Designing a helical minibinder against an Imm1 family immunity protein

The target is an Imm1 family immunity protein from Umezawaea, possibly a single domain of it. Its site is a surface of strands and adjoining loops, bearing aromatic, aliphatic and charged side chains.

Target sequence: MVALNAWYGDELISLHGADDLNVLLDRMTREHAGAQAPPLLQISRRERGSWAILHIGLNHDRGVVGHTDKSGAVLSTDGTAPTGPQLTYDHRGEPHPMPSNAEVPAANVRQAAHDFLQANGARPTCVRWQVTVSPAD

Starting binder sequence: MEEEEKEIIEKLVEEIKYLKKQLERLEEMLDESKDEEEIEELYYQIEEIKQKLSYIYMYLYQSPDEFSKILLKLIKKILKQ

Predicted structure:
């Protein structure tokens, strides 16, 4: 049974469990090593009426994770003030700016993806969350 | 300025309503289908709509100004229907 669907660029990939998720995360890291704007992977539950969504970006040993459901949207944070230059991740060919404090260790991002898989789309608790701020462009 | 912001809000609300309606239609078609190829095509279209909805939500939740907060309240109301 397919547990998750993932958008990786223009490719929709079915994930049947944790091993498939790891293979995809490893592929994403490998294919975009050194990219100026690493891609945002979109992961969703394959259930009728469910639209909880996790966004995942990986950039070497760091990354970002966003969680969206009917209650709201949140983004990872390292707990500091967002005073540095904006980060950029690629969302289907469009640059998506992120606050400078959104990147956390890649291991925590990967754990959040696995928690999302195991917890039926609930917000992972292994990262700190912030309400996201998008620059007006 | 206030009229321009109202027009933007109305267009976004219309887009969300359209996407939600399409999602409901696709899920109904999914319930009725027994063709494996059609079922996979329906899941593909459903995931496209989820991607669009999540992008709108990511953008709006990343804009903490009062305009974005008003929009977010409207979007939440529509999605809970």
């Amino acid at each position: 049974m397919v547990a998750l669907n993932a958008w990786y660029g223009d490719e929709l990939i079915s994930l049947h469990g944790a091993d498939d998720l790891n293979v995809l995360l490893d592929r994403m890291t490998r294919e975009h090593a050194g990219a100026q704007a690493p891609p945002l992977l979109q992961i969703s539950r394959r259930e009728r009426g469910s639209w909880a969504i996790l966004h995942i970006g990986l950039n070497h040993d760091r990354g970002v994770v966003g969680h969206t459901d009917k209650s709201g949207a949140v983004l990872s944070t390292d707990g500091t003030a967002p005073t540095g230059p904006q980060l950029t991740y690629d969302h289907r060919g469009e640059p998506h700016p992120m606050p400078s404090n959104a990147e956390v260790p890649a291991a925590n991002v990967r754990q959040a993806a696995h928690d999302f898989l195991q917890a039926n789309g609930a917000r992972p608790t292994c990262v700190r969350w912030q309400v996201t701020v998008s620059p007006a462009d | 300025m206030e009229e321009e912001e109202k027009e933007i809000i109305e267009k976004l609300v219309e887009e969300i309503k359209y996407l939600k309606k399409q999602l409901e239609r696709l899920e109904e078609m999914l319930d009725e289908s027994k063709d494996e190829e059609e079922i996979e095509e329906l899941y593909y279209q459903i995931e496209e709509i989820k991607q669009k909805l999540s992008y709108i939500y990511m953008y709006l939740y990343q804009s903490p100004d009062e305009f974005s907060k008003i929009l977010l309240k409207l979007i939440k109301k529509i999605l809970k229907q």

The binder has 81 residues in three helices. Helix 2 lies across the target's strands, from Trp7 and Leu12 to Thr68 and Ala73, while helix 1 meets the target loop carrying Arg48 and helix 3 reaches target Trp51. All structures here are computed, and every statement about binding rests on a prediction, not a measurement. Each variant is built on, and compared with, the best design so far, called the template. Replaced residues always belong to the binder, and the residues they touch to the target.

We begin with S54L+L79T. Ser54 in helix 2 rests on target Ile53, and Leu79 in helix 3 on Trp51. The model finds this variant about as likely to bind as the template, which is kept. Leu54 reaches Trp51, Ile53, Asp69 and Lys70, but Thr79 makes no lasting contact, and the binder shifts, loosening helix 1 from the Arg48 loop. Gains and losses may cancel.

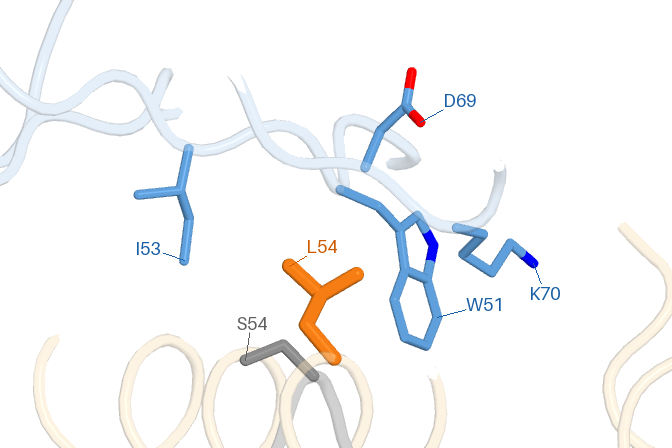
S54L beside target Trp51, Ile53, Asp69 and Lys70, with the old binder laid onto the new pose, the old side chain gray, the new one orange and target residues blue. Throughout, dashed lines are the polar contacts of just the one model drawn; the description keeps to bonds found in a majority of the models.

S63Q alters a loop serine that only grazes target Val133 and Ser134. The predicted likelihood of binding is essentially unchanged. Gln63 finds no stable partner, suggesting that this position contributes little.

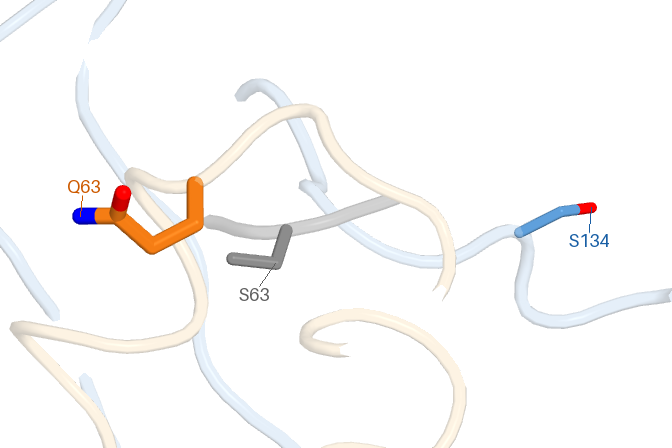
S63Q near target Ser134.

In Y61K, the helix 2 tyrosine being replaced lies on target Gly72 and Ala73 and hydrogen bonds through its backbone to Thr132. By the model, the variant is less likely to bind. No reliable pose emerges; perhaps a charged amine is poorly suited to this largely nonpolar patch.

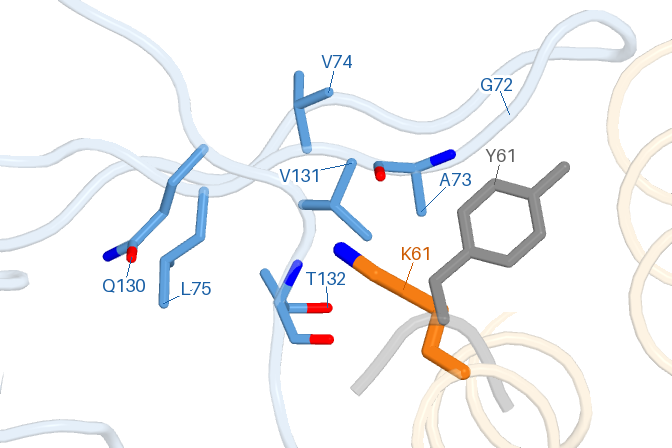
Y61K laid onto the earlier pose, near target Gly72, Ala73 and Thr132.

Next is Q51D+K76F. Gln51 in helix 2 contacts target Trp7, Gln42 and Arg92, hydrogen bonding to the arginine, while Lys76 in helix 3 brushes Ser71 and Gly72. The prediction hardly moves, and the template stays. Asp51 forms a salt bridge with Arg92 but gives up the other partners, and Phe76 settles on Gly72. The new charge pair may merely repay the lost packing.

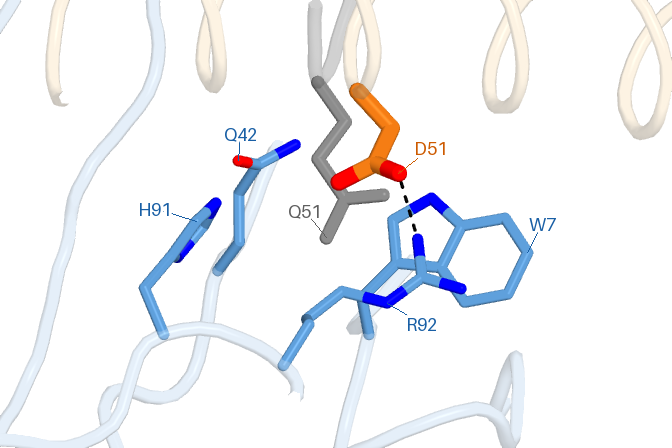
Q51D among target Trp7, Gln42, His91 and Arg92.

L23K replaces a helix 1 leucine that has no consistent contact with the target. This variant is predicted to be more likely to bind and becomes the template. Lys23 lies against target Trp51 and hydrogen bonds to the backbone of Ser50. Lysine plausibly suits the spot because its hydrocarbon stem can cover a ring while its amine reaches a carbonyl.

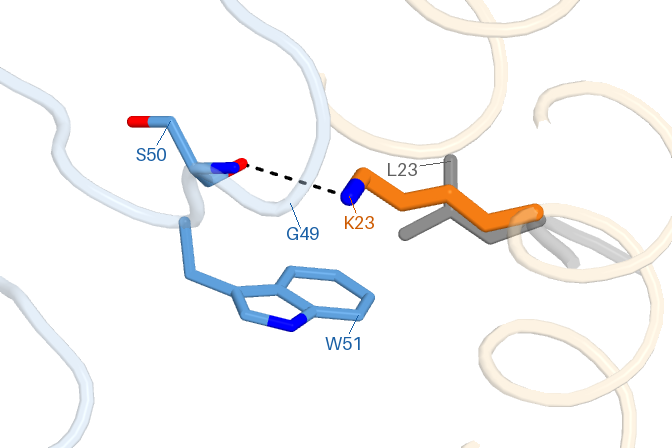
L23K beside target Gly49, Ser50 and Trp51.

Consider E27V+Y44R+Y61F. Glu27 in helix 1 rests on target Arg48 and hydrogen bonds to the Gly49 backbone, and Tyr44 in helix 2 covers Trp7 and Leu12. Tyr61 now hydrogen bonds to His55 and touches Gly66 and Ala73. The model judges the variant far less likely to bind. It cannot be placed with confidence, and because separate patches change together, no single replacement can be blamed.

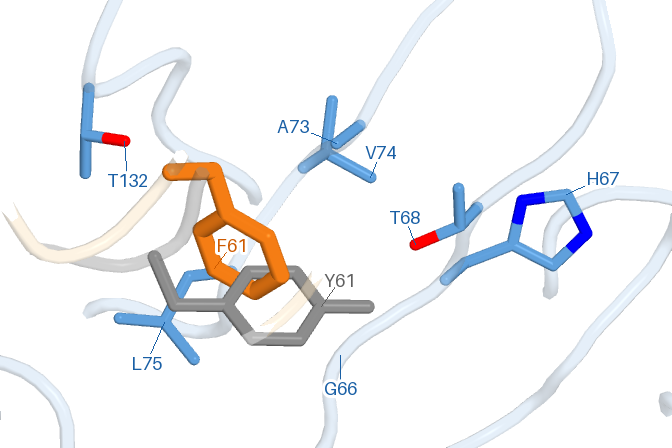
Y61F laid onto the earlier pose, near target Gly66, Thr68, Ala73 and Thr132.

For E28D+L53F, Glu28 in helix 1 starts at the fringe of target Arg48, and Leu53 in helix 2 against Trp51. Binding becomes more likely in the model, so both replacements are carried forward. Asp28 makes a salt bridge with Arg48, and Phe53 offers Trp51 an aromatic partner. Either or both could explain the gain.

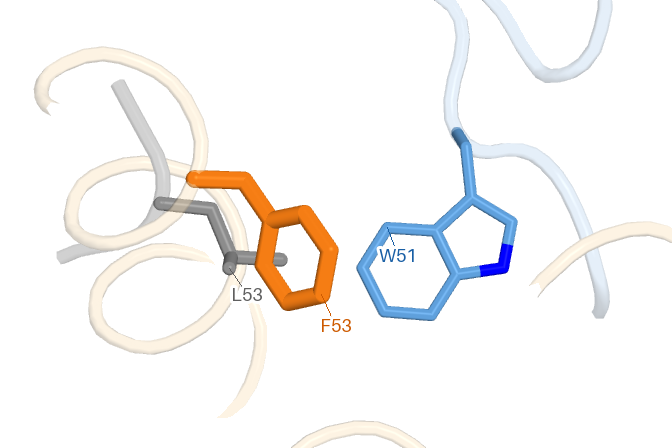
L53F against target Trp51.

K50L+Y57M changes the middle of helix 2, where Lys50 hydrogen bonds to the backbone of target Arg45 and Tyr57 lies on Thr68. The variant is far more likely to bind, by the model, and is the new template. Leu50 nestles against Trp51 and Ile53, and Met57 spans Thr68 and Gly72. The binder shifts, gaining a hydrogen bond from its Tyr44 to target Arg92 while losing the salt bridge from its Glu40 to target Arg46. A better nonpolar fit is a likely reason, though the replacements are not tested separately.

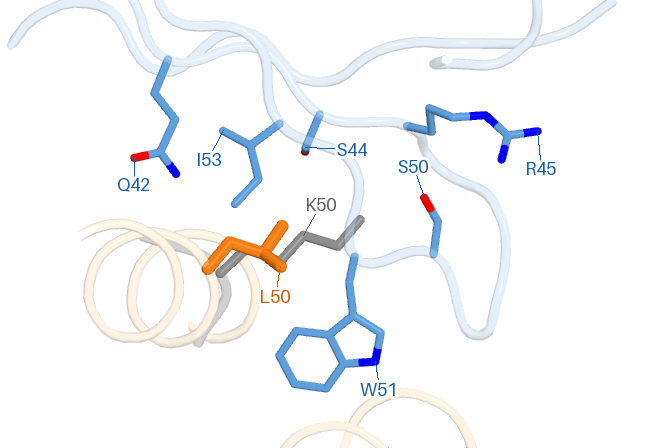
K50L among target Arg45, Ser50, Trp51 and Ile53.

In L50M+Q62M, Leu50 starts on target Trp51 and Ile53, and Gln62, at the end of helix 2, on Thr132. The model rates this variant less likely to bind. Met50 keeps the same partners and Met62 moves to His96 and Pro97, but the binder shifts again and its Tyr44 loses the bond to target Arg92. The pair seems to undo part of the preceding rearrangement.

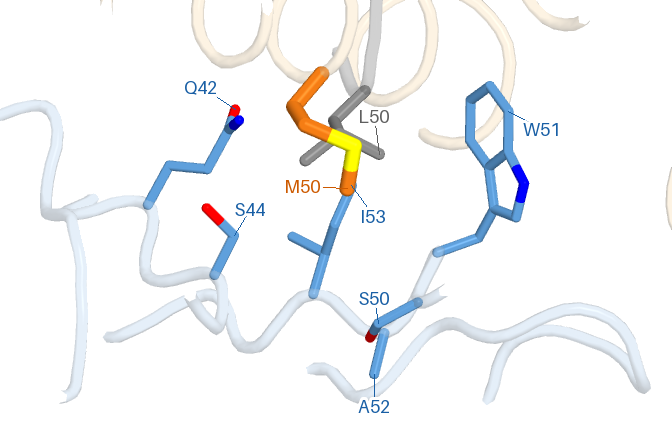
L50M beside target Trp51 and Ile53.

E40M+E47V removes acids from helix 2. Glu40 scarcely reaches target Leu12, whereas Glu47 contacts Trp7 and Leu12 and hydrogen bonds to Gln42 and Ser44. Binding is predicted to be about as likely as before, and neither replacement is kept. Met40 rests on Leu12, and Val47 on Asn5, Trp7 and Leu12, keeping the backbone bond to Gln42. Added packing may offset the lost side-chain hydrogen bonds.

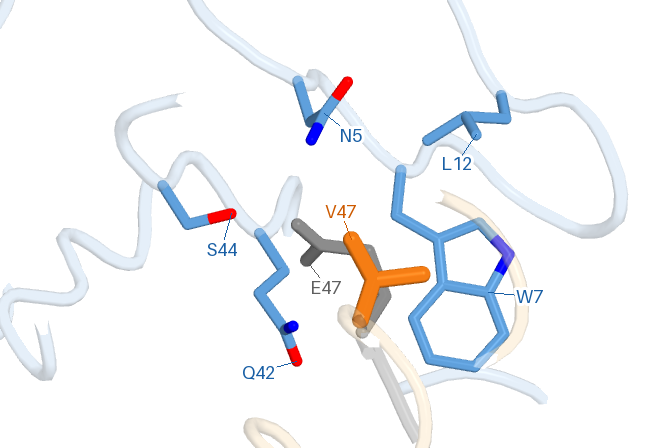
E47V among target Asn5, Trp7, Leu12, Gln42 and Ser44.

K23L+Y59I exchanges Lys23, which engages target Ser50 and Trp51, and Tyr59 in helix 2, which has no regular partner. The modelled likelihood of binding falls sharply. Leu23 still touches Trp51 but cannot hydrogen bond to Ser50, and Ile59 stays clear of the target. This agrees with the earlier benefit of Lys23, although Ile59 may share responsibility.

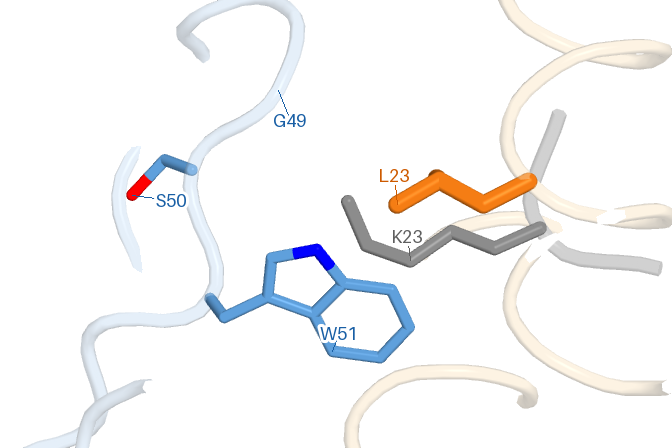
K23L beside target Gly49, Ser50 and Trp51.

In E47Q+Y61A+D65E, Glu47 again starts among target Trp7, Leu12, Gln42 and Ser44, Tyr61 lies on Gly72 and Ala73, and Asp65 in helix 3 has no fixed partner. The model finds the variant more likely to bind, and it becomes the template. Gln47 preserves the glutamate's contacts without its charge, Ala61 only skims the surface, and Glu65 remains free. The contacts do not clearly explain the gain, but the tyrosine ring at 61 is dispensable here.

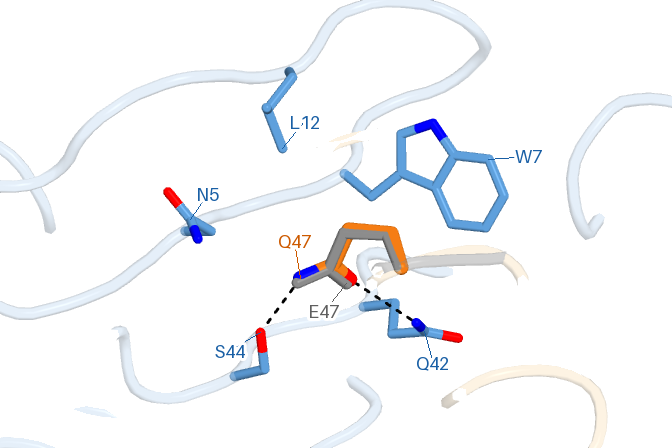
E47Q among target Trp7, Leu12, Gln42 and Ser44.

F53Q+S54A alters neighbors in helix 2. Phe53 by now contacts target Trp51, Ile53, Thr68 and Asp69, while Ser54 is just within reach of Ile53, His55 and Thr68. This variant is much less likely to bind, according to the model. Gln53 hydrogen bonds to Trp51 and Ala54 meets Trp51 and Ile53, but the pose moves and binder Lys20 and Lys23 leave the tryptophan. The hydrogen bond is probably a poor substitute for the ring's broad packing.

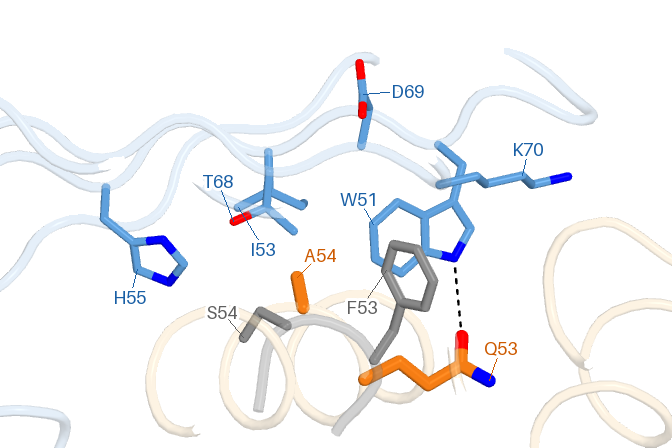
F53Q+S54A near target Trp51, Ile53, His55, Thr68 and Asp69.

E36D+S68R+L74T changes Glu36 in helix 2 and Ser68 and Leu74 in helix 3, none in sustained contact with the target. The model sees little difference in the likelihood of binding, and the template stands. The new residues also lack lasting contacts, which presumably explains the tolerance.

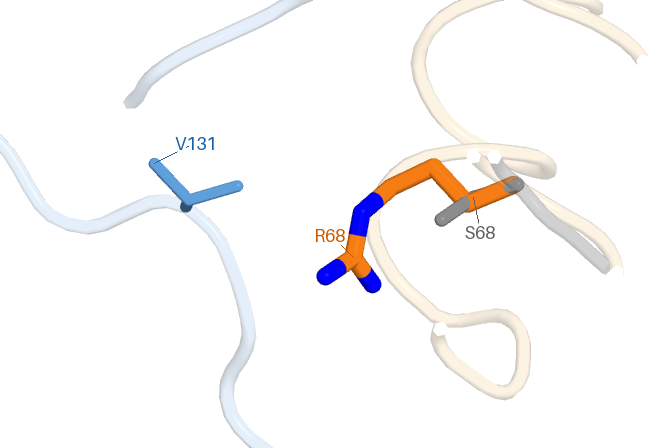
S68R near target Val131.

With L50V+K76D, the residues replaced are Leu50, on target Trp51 and Ile53, and Lys76, now on Lys70 and Ser71. Predicted binding becomes far less likely. Val50 keeps the leucine's partners, but Asp76 disengages, and binder Tyr44 loses its bond to target Arg92. Valine is shorter and less favorable in a helix, so it may fit poorly, though the loss at 76 could matter too.

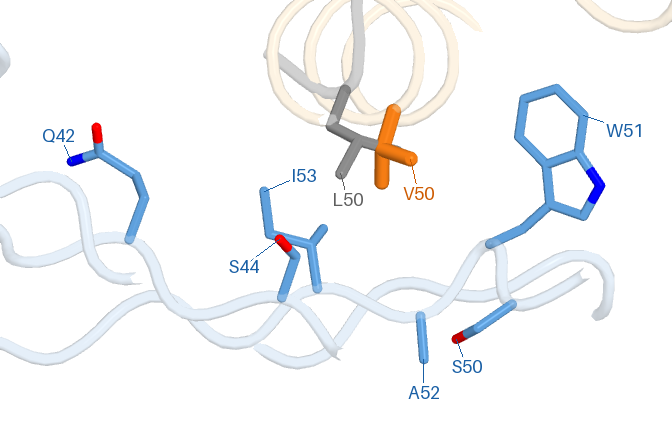
L50V beside target Trp51 and Ile53.

In Q51D+L79N, Gln51 now rests on target Trp7 and His91 and hydrogen bonds to the histidine, while Leu79 touches Trp51 and Lys70. The variant is less likely to bind in the model. Asp51 retains Trp7 and the hydrogen bond, without its earlier salt bridge to Arg92, and Asn79 keeps only Lys70. Reduced packing may be the cost, but similar replacements were tolerated on the starting template, so context seems to matter.

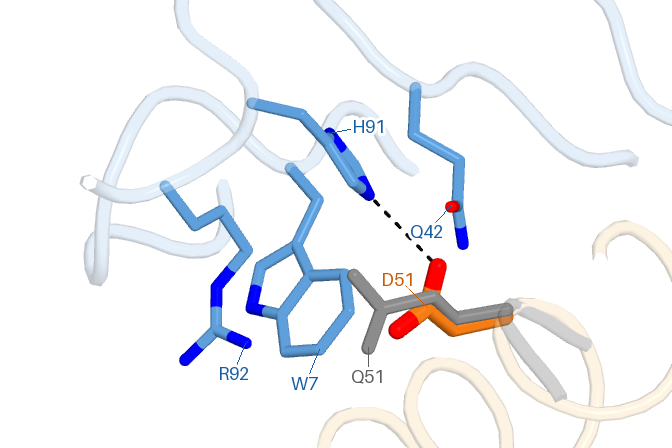
Q51D among target Trp7, Gln42, His91 and Arg92.

A61K+I75V replaces Ala61, which skims target Ala73, Val131 and Thr132, and Ile75 in helix 3, which grazes Lys70. The computed likelihood of binding drops. Lys61 only brushes Leu75, Thr132 and Val133, and Val75 still grazes Lys70. The contacts explain little, but the result echoes Y61K, suggesting that lysine is unwelcome here.

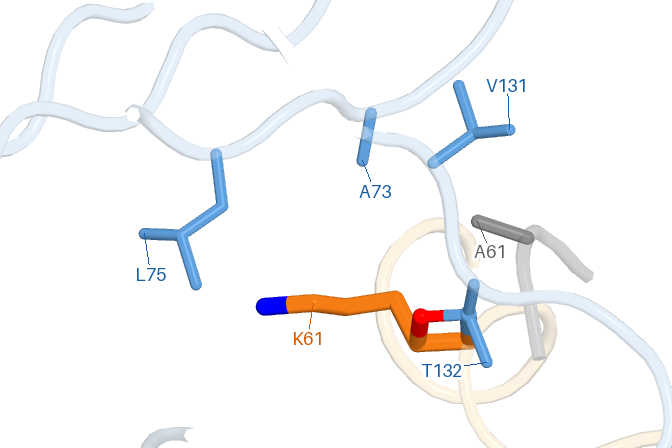
A61K near target Ala73, Leu75, Val131 and Thr132.

E27R reverses the charge of the helix 1 glutamate that lies on target Arg48 and hydrogen bonds with Arg48 and Gly49. By the model, this variant is far less likely to bind. Arg27 holds no contact, the binder shifts, and its Lys20 and Lys23 come away from target Trp51. Repulsion from Arg48, together with the lost hydrogen bonds, probably dislodges the helix.

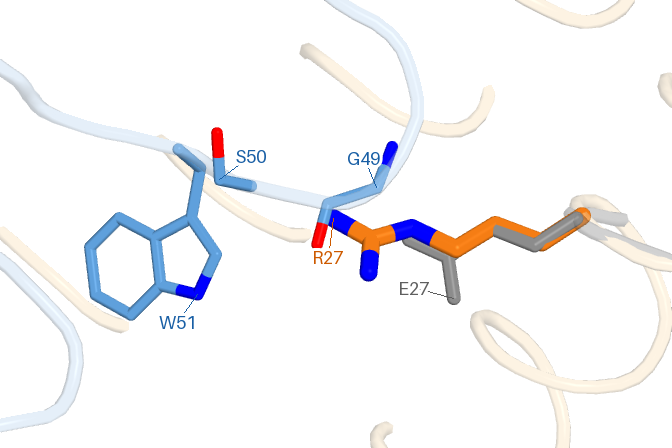
E27R near target Gly49, Ser50 and Trp51, with the old binder laid onto the new pose.

The best design overall carries L23K+E28D+E47Q+K50L+L53F+Y57M+Y61A+D65E. Its interface is predicted with confidence, and by the model it is far more likely to bind than the starting design.

Final binder sequence: MEEEEKEIIEKLVEEIKYLKKQKERLEDMLDESKDEEEIEELYYQIQEILQKFSYIMMYLAQSPEEFSKILLKLIKKILKQ

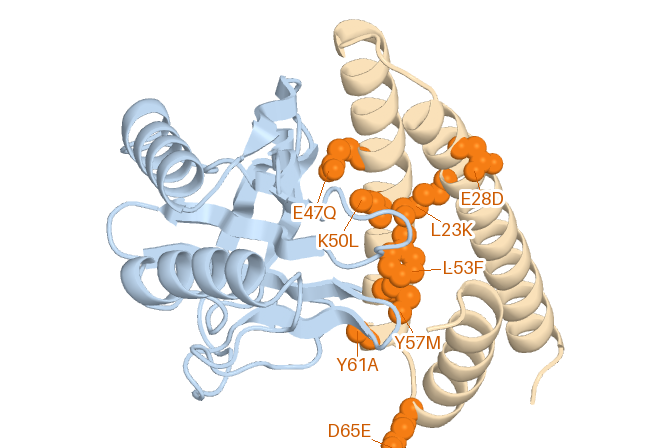
The final complex, with the target pale blue, the binder pale orange and the side chains that differ from the start as orange spheres.

The predictions favor a binder that surrounds target Trp51 and Ile53 with nonpolar surface: leucine at binder position 50 and phenylalanine at 53, supported by Leu79, with Met57 on the neighboring target Thr68 and Gly72. Helix 1 does best with lysine at 23, reaching target Trp51 and the Ser50 backbone, and with acids at 27, 28 and 31 facing target Arg48. On the target's Trp7 and Leu12 patch, the favored design keeps Tyr44 and glutamines at 47 and 51, which combine packing with hydrogen bonds. Binder position 61 can be small, and 36, 63, 68 and 74 appear tolerant. The predictions argue against arginine at 27 and lysine at 61 and, less firmly because other replacements came with them, against leucine at 23, valine or methionine at 50, and glutamine at 53.